Client: The target is an AsnC family protein from Pelagimonas varians: MTCLFVQIQCRPGTTYKVADEIALREFHSELYSTSGQYELLMKLYVPEDEDVGKYINAKLMDIDGIERTFTTLTFKAF

The starting nanobody is: QVQLQESGGGLVQPGGSLRLSCAASGFTFSNANMRWYRQAPGEEREFVAFITLFGYKTNYADSVKGRFTISRDNGKNTLYLQMNSLKPEDTAVYFCVAGFGLGRDSWGQGTQVTVSS

Structure prediction before any mutation:
């Protein structure tokens, strides 16, 4: 399993609904609201032989309100 | 630590109503999906109802649809189950469950609901 962080930019007024939809799907490890250019920060784990981009797109497919995502890969936790 | 304390159970006649409460502490309540499960003697735990972080989505077992309503008050860190039109088949221990994703669930100790004439 590879640990990823995904920052999610939401259309104004949709952040709580986007958060509920992500939570409904129950694939994330942690989910936070954040300040700055993005509204949500999600931690998740992806199977090591999966295409990361395809995996994330599939997990977030059809969620209304997501405008942009930015994915950060991790290699080692300390 | 995650603490979940159910209350509001008791003895009620068929057709009656009860409202269960679950007081949550030791975590940020709005970070957890919340569920009610129930377990009758000699049976496995059974899903009853589900509510997302902010309540935009709910789901119910077919056996309780139209009779039970799940709700939450994130300002009071409390989960609720309104149970109407109760039947003897609803007799069980009812558990409050907090879900943190990836099967990481925390369970309350349960409250007994008994529906009998």
């Amino acid at each position: 399993m590879t640990c990823l962080f995904v920052q999610i930019q939401c259309r104004p007024g949709t952040t709580y609904k986007v958060a509920d939809e992500i939570a409904l799907r129950e694939f994330h490890s942690e989910l936070y609201s954040t300040s700055g250019q993005y509204e949500l920060l999600m931690k998740l784990y992806v199977p090591e032989d999966e295409d990361v981009g395809k995996y994330i797109n599939a997990k977030l497919m059809d969620i209304d309100g997501i405008e942009r995502t930015f994915t950060t890969l991790t290699f080692k936790a300390f | 630590q995650v603490q979940l304390q159910e209350s509001g159970g008791g003895l009620v006649q068929p057709g009656g109503s009860l409202r269960l409460s679950c007081a949550a502490s030791g975590f940020t309540f709005s970070n957890a999906n919340m569920r009610w499960y129930r377990q009758a003697p000699g049976e496995e735990r059974e899903f009853v109802a589900f509510i997302t972080l902010f309540g935009y989505k709910t789901n119910y077992a077919d056996s309780v649809k139209g009779r039970f309503t799940i709700s939450r008050d994130n300002g009071k860190n409390t989960l609720y189950l309104q149970m109407n039109s109760l039947k003897p088949e609803d007799t069980a221990v009812y558990f409050c469950v907090a879900g943190f994703g990836l099967g990481r669930d925390s369970w309350g100790q349960g409250t007994q609901v008994t529906v009998s004439s």

Consultant: Every structure here is a prediction, and every binding outcome is inferred from those structures, not measured.

Client: Take Y56H, numbering sequentially along each chain. In the binder's CDR2, Tyr56 rests against target Tyr16, Lys17 and Asp20, with a backbone hydrogen bond to Asp20. What happens?

Consultant: The mutant performs about like the parent in silico, so Tyr56 stays. Histidine keeps those contacts and adds a side-chain hydrogen bond to Asp20. Either ring seems adequate for covering this stretch of target helix.

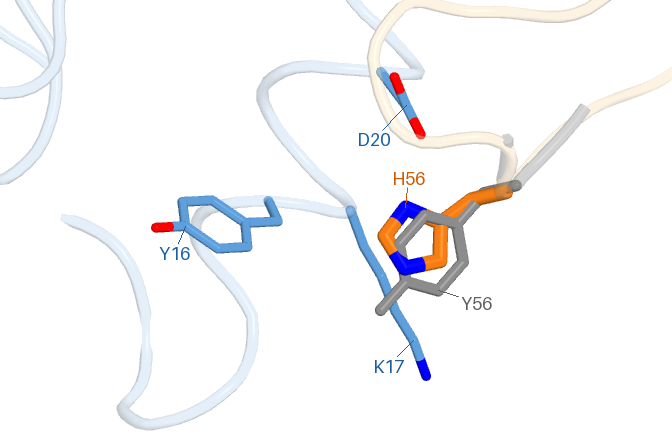
Y56H beside target Tyr16, Lys17 and Asp20, with the old side chain gray, the new one orange and target residues blue. Throughout, dashed lines are the polar contacts of just the one model drawn; the text follows the consensus of the predictions, so the two can differ.

Client: What about G99K? Gly99, in CDR3, makes no consistent contact with the target.

Consultant: By the model, this mutant is more likely to bind, and it becomes the parent. Lys99 lies against target Glu26, where a positive charge is plausibly welcome. Binder Leu102 also gains a backbone hydrogen bond with target His28, while it and binder Arg104 let go of target Ser29.

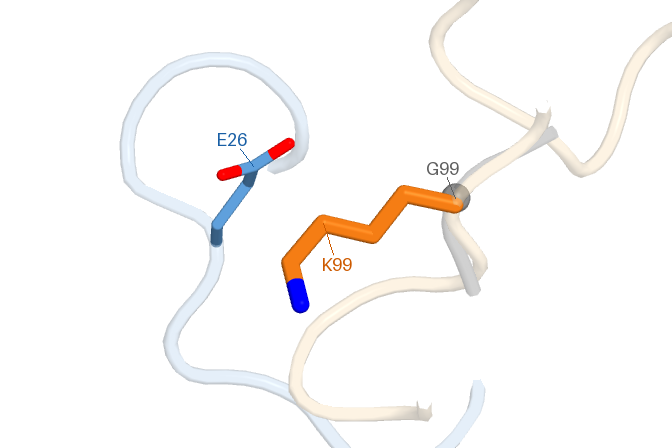
G99K with target Glu26.

Client: L102R changes that CDR3 leucine, whose backbone bonds to the backbone of target His28.

Consultant: It outperforms the parent in silico and is carried forward. Arg102 pairs its backbone with both Glu26 and His28 of the target and leans on Phe27. A long, positive side chain may suit this loop, given the acidic Glu26.

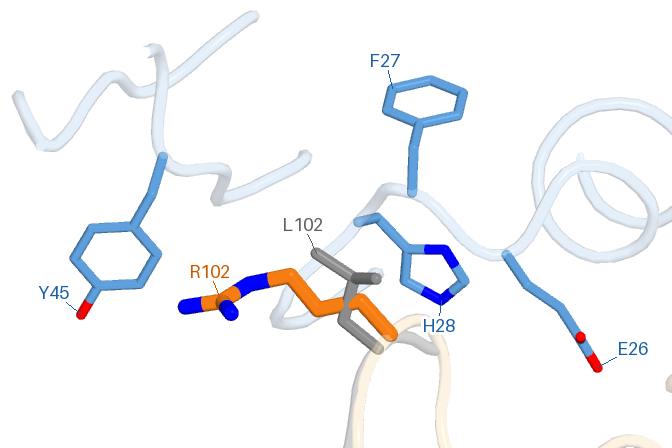
L102R with target Glu26, Phe27, His28 and Tyr45.

Client: And G101N, next door? Gly101 only grazes target Glu26 and His28.

Consultant: Binding is far less likely, by the model, so glycine stays. No reliable pose emerges, leaving no new contacts to interpret. Perhaps CDR3 needs glycine's small size or backbone freedom here.

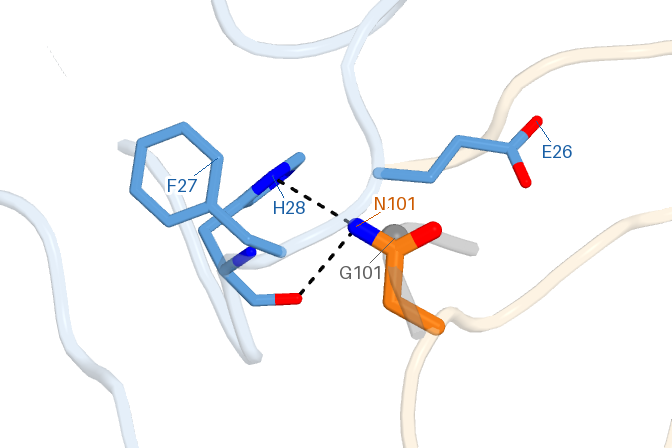
G101N with target Glu26, Phe27 and His28.

Client: How does T52S fare? Thr52 in CDR2 hydrogen-bonds to target Asp20 and sits against Asp20 and Leu24.

Consultant: It comes out roughly level in silico, and the parent is unchanged. Serine keeps the hydrogen bond but loses the packing. Binder Gly55 and Tyr56 also lose their backbone bonds to Asp20, and binder Asn33 its packing against target Ala23. The contacts don't explain why these losses cost so little.

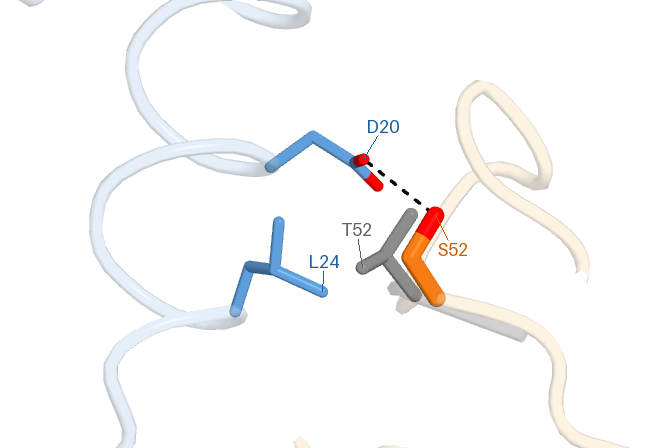
T52S with target Asp20 and Leu24.

Client: G101Y puts a ring on the CDR3 glycine that brushes target Glu26 and His28.

Consultant: This mutant underperforms badly in silico and is dropped. Tyr101 reaches target Phe27, His28 and Ser29, but binder Arg102 loses its backbone pairing and its contact with Phe27. The ring apparently makes its contacts at the expense of more useful ones.

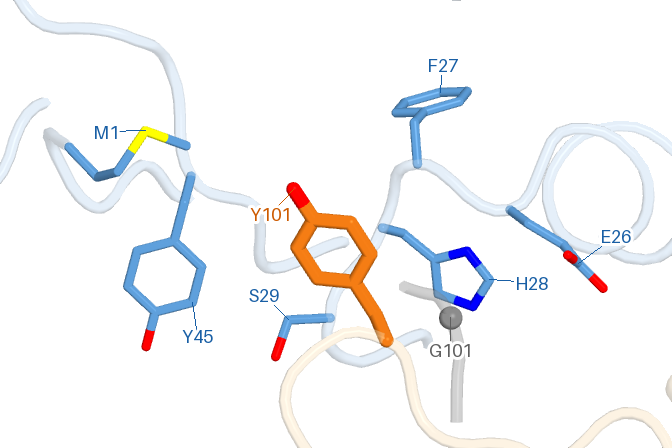
G101Y, with the old binder laid onto the new pose, near target Glu26, Phe27, His28 and Ser29.

Client: What of R102Y? Binder Arg102 has backbone bonds to target Glu26 and His28 and touches Phe27.

Consultant: The model makes it much less likely to bind, so Arg102 remains. Tyrosine keeps the same contacts, so they cannot account for the drop. Loss of the positive charge is one possible cause.

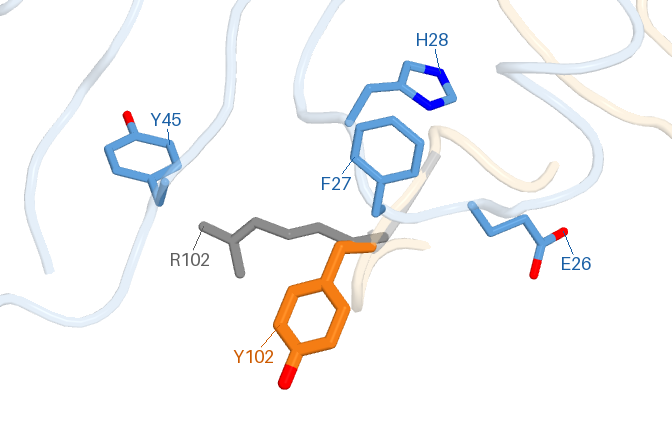
R102Y with target Glu26, Phe27, His28 and Tyr45.

Client: F50V alters CDR2's Phe50, which lies against target Leu24.

Consultant: In silico it underperforms by a wide margin and is not kept. Valine scarcely reaches Leu24, and a new salt bridge from binder Lys99 to target Glu26 fails to compensate. Covering that leucine probably takes a large hydrophobic side chain.

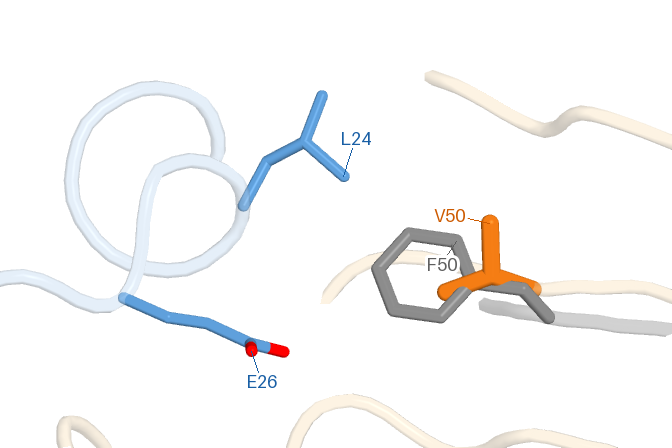
F50V with target Leu24 and Glu26.

Client: And L53Y? Leu53 in CDR2 contacts target Ala23, and its backbone bonds to Asp20.

Consultant: Binding is about as likely as before, by the model, and leucine stays. Tyrosine preserves both interactions and adds a hydrogen bond to target His28, while binder Thr52 now meets Ala23. The new bond may merely replace one with water.

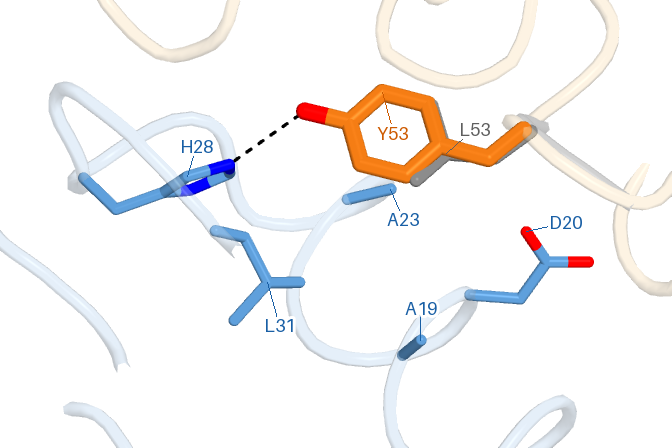
L53Y with target Ala19, Asp20, Ala23, His28 and Leu31.

Client: What does F54V do? Phe54 in CDR2 covers target Tyr16, Ala19 and Asp20, with a backbone bond to Asp20.

Consultant: It underperforms in silico, so the parent keeps phenylalanine. Valine retains the backbone bond and touches Tyr16 and Asp20, but not Ala19. The smaller side chain presumably buries less of the helix.

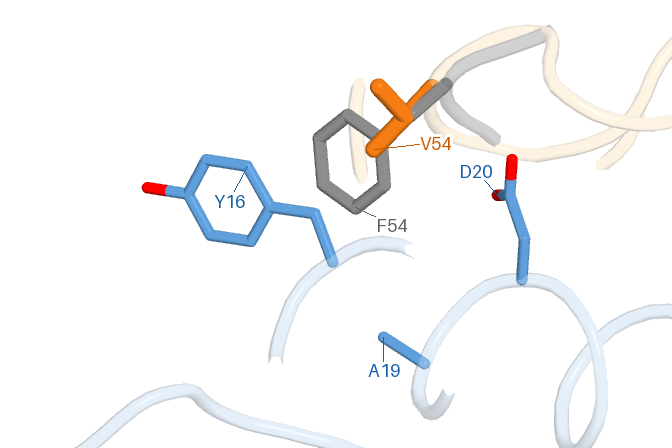
F54V with target Tyr16, Ala19 and Asp20.

Client: T52Y returns to binder Thr52, which bonds to target Asp20 and nestles against it and Leu24.

Consultant: This mutant is far less likely to bind, by the model, and is set aside. Its placement on the target is uncertain. Since serine is tolerated, the likely problem is that tyrosine is too bulky for this space.

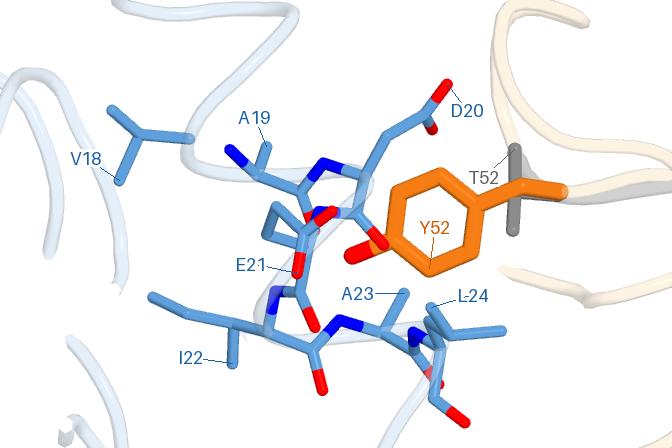
T52Y laid onto the parent's pose, beside target residues Val18 through Leu24.

Client: How about R35Y? Arg35 in CDR1 forms a salt bridge with target Glu26.

Consultant: The parent far outperforms it in silico, so arginine is retained. Tyr35 hydrogen-bonds to Glu26 and binder Lys99 picks up a salt bridge there, but binder Arg102 loses its Glu26 backbone bond and its contact with target Phe27. The original charge pair may hold the target loop where CDR3 can meet it.

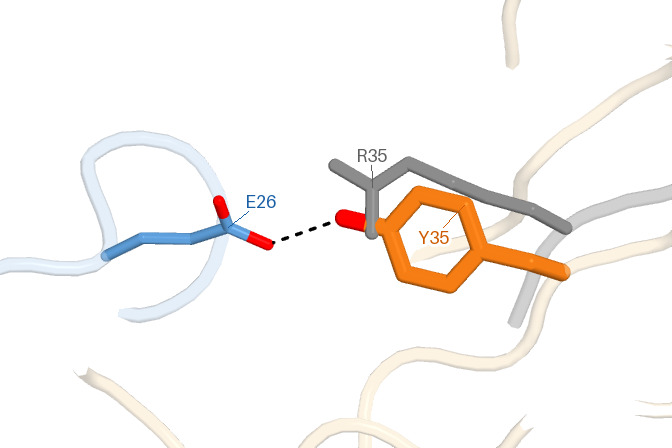
R35Y with target Glu26.

Client: And K57F? In the current parent, CDR2's Lys57 simply rests on target Leu24.

Consultant: The mutant outperforms in silico and takes over as parent. Phe57 spreads across target Asp20, Glu21 and Leu24, probably covering the helix better than a flexible lysine. The starting design's salt bridge from Lys57 to Glu21 is already absent before this edit, so the charge may have little left to offer.

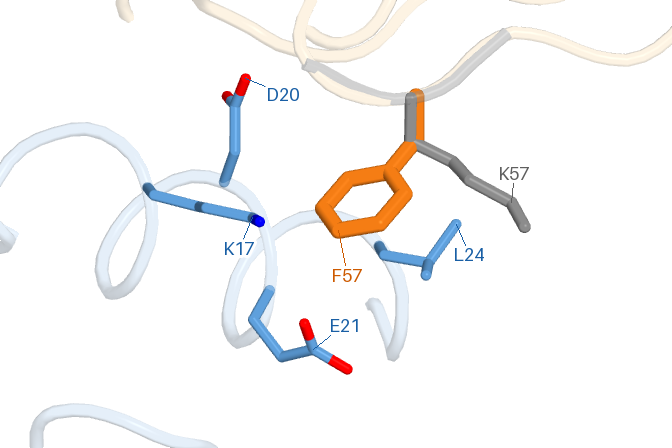
K57F with target Lys17, Asp20, Glu21 and Leu24.

Client: N33M changes Asn33 in CDR1, which touches target Ala23 and hydrogen-bonds to its backbone and to Glu26.

Consultant: By the model, binding becomes less likely, and Asn33 stays. Methionine contacts target Ala23, Leu24 and Glu26, and binder Phe54 touches target Ala19, but the asparagine's hydrogen bonds are gone. Nonpolar contact seems a poor substitute for them.

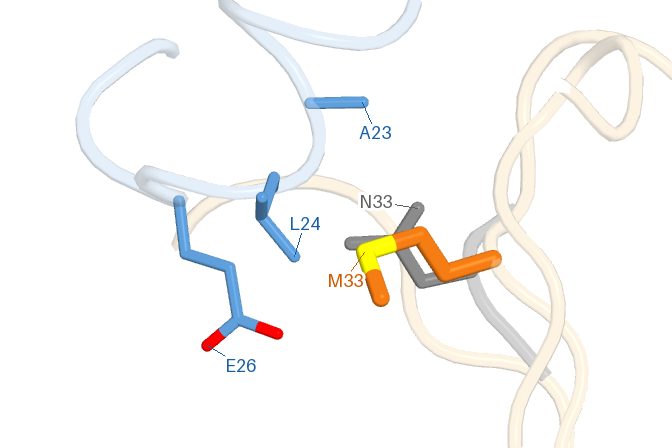
N33M with target Ala23, Leu24 and Glu26.

Client: R102D reverses the charge of binder Arg102, which pairs with the backbone of target Glu26 and His28 and leans on Phe27.

Consultant: It underperforms heavily in silico and is discarded. Asp102 loses all those contacts and only skims target Ser29, although binder Phe54 picks up target Ala19. Repulsion from Glu26 is a reasonable explanation.

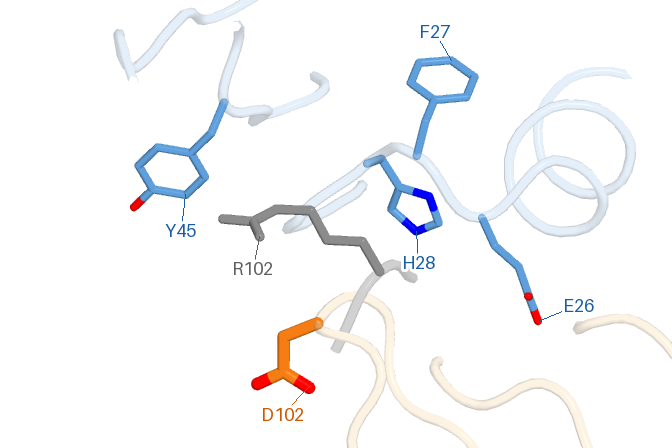
R102D with target Glu26, Phe27, His28 and Tyr45.

Client: What about R102K, starting from those same contacts with target Glu26, Phe27 and His28?

Consultant: The two are about even in silico, so Arg102 stays. Lysine reproduces the backbone bonds and the Phe27 contact. With leucine, tyrosine and aspartate all trailing arginine, positive charge looks like the useful property, though no salt bridge appears.

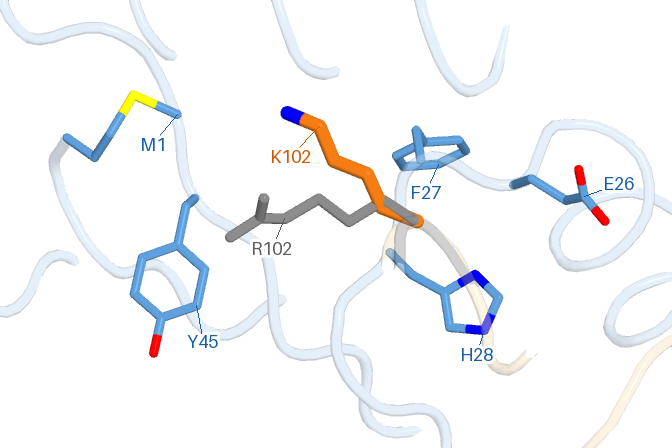
R102K with target Met1, Glu26, Phe27, His28 and Tyr45.

Client: How does G101Y fare now that the parent carries Phe57? Binder Gly101 still makes only glancing contact with target Glu26 and His28.

Consultant: Again the model finds it far less likely to bind, and glycine remains. Tyr101 meets target Phe27, His28, Ser29 and Tyr45, and binder Phe54 gains target Ala19. However, binder Lys99 leaves Glu26, and binder Arg102 loses Phe27 and its bond to His28. Together with the asparagine mutant, this suggests that a side chain here disrupts the fit of CDR3.

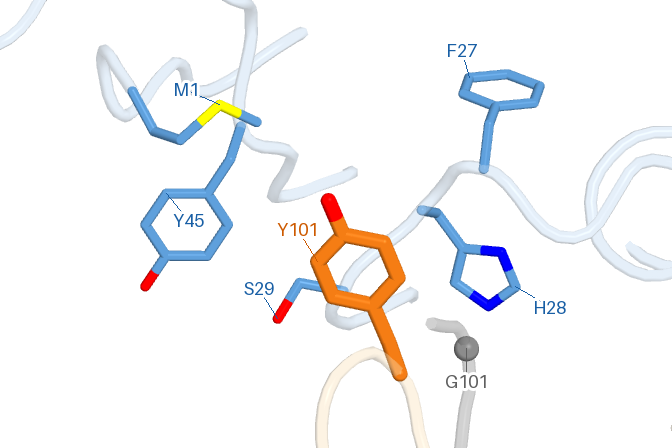
G101Y, with the old binder laid onto the new pose, near target Phe27, His28, Ser29 and Tyr45.

Client: Which design is best overall?

Consultant: G99K+L102R+K57F, which far outperforms the start in silico and has a confidently predicted interface. Its sequence is: QVQLQESGGGLVQPGGSLRLSCAASGFTFSNANMRWYRQAPGEEREFVAFITLFGYFTNYADSVKGRFTISRDNGKNTLYLQMNSLKPEDTAVYFCVAKFGRGRDSWGQGTQVTVSS

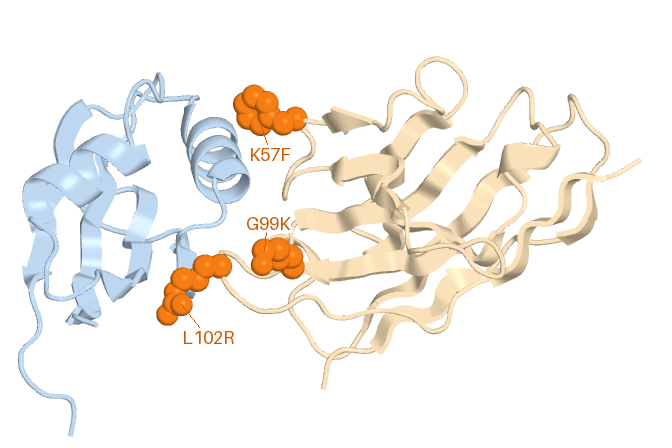
The final complex, with the target pale blue, the binder pale orange and the side chains of G99K+L102R+K57F as orange spheres.

Client: So what does this target want from a binder?

Consultant: On the target helix, the predictions favor aromatic cover: binder Phe50 and Phe57 over Leu24, and Phe54 and a ring at 56 beside Tyr16. Target Asp20 takes hydrogen bonds from the CDR2 backbone and from a small hydroxyl side chain at 52, while binder position 53 accepts leucine or tyrosine.

Around the target loop from Glu26 to His28, they favor polar and positive binder residues: Asn33 for hydrogen bonds, Arg35 for the salt bridge, Lys99 alongside, and arginine or lysine at 102, where the backbones pair.

They disfavor replacing binder Gly101, crowding position 52, shrinking 50 or 54, making 33 nonpolar, or removing the positive charge at 35 or 102. Extra contacts alone do not improve predicted binding, especially when they displace the backbone pairing with that loop.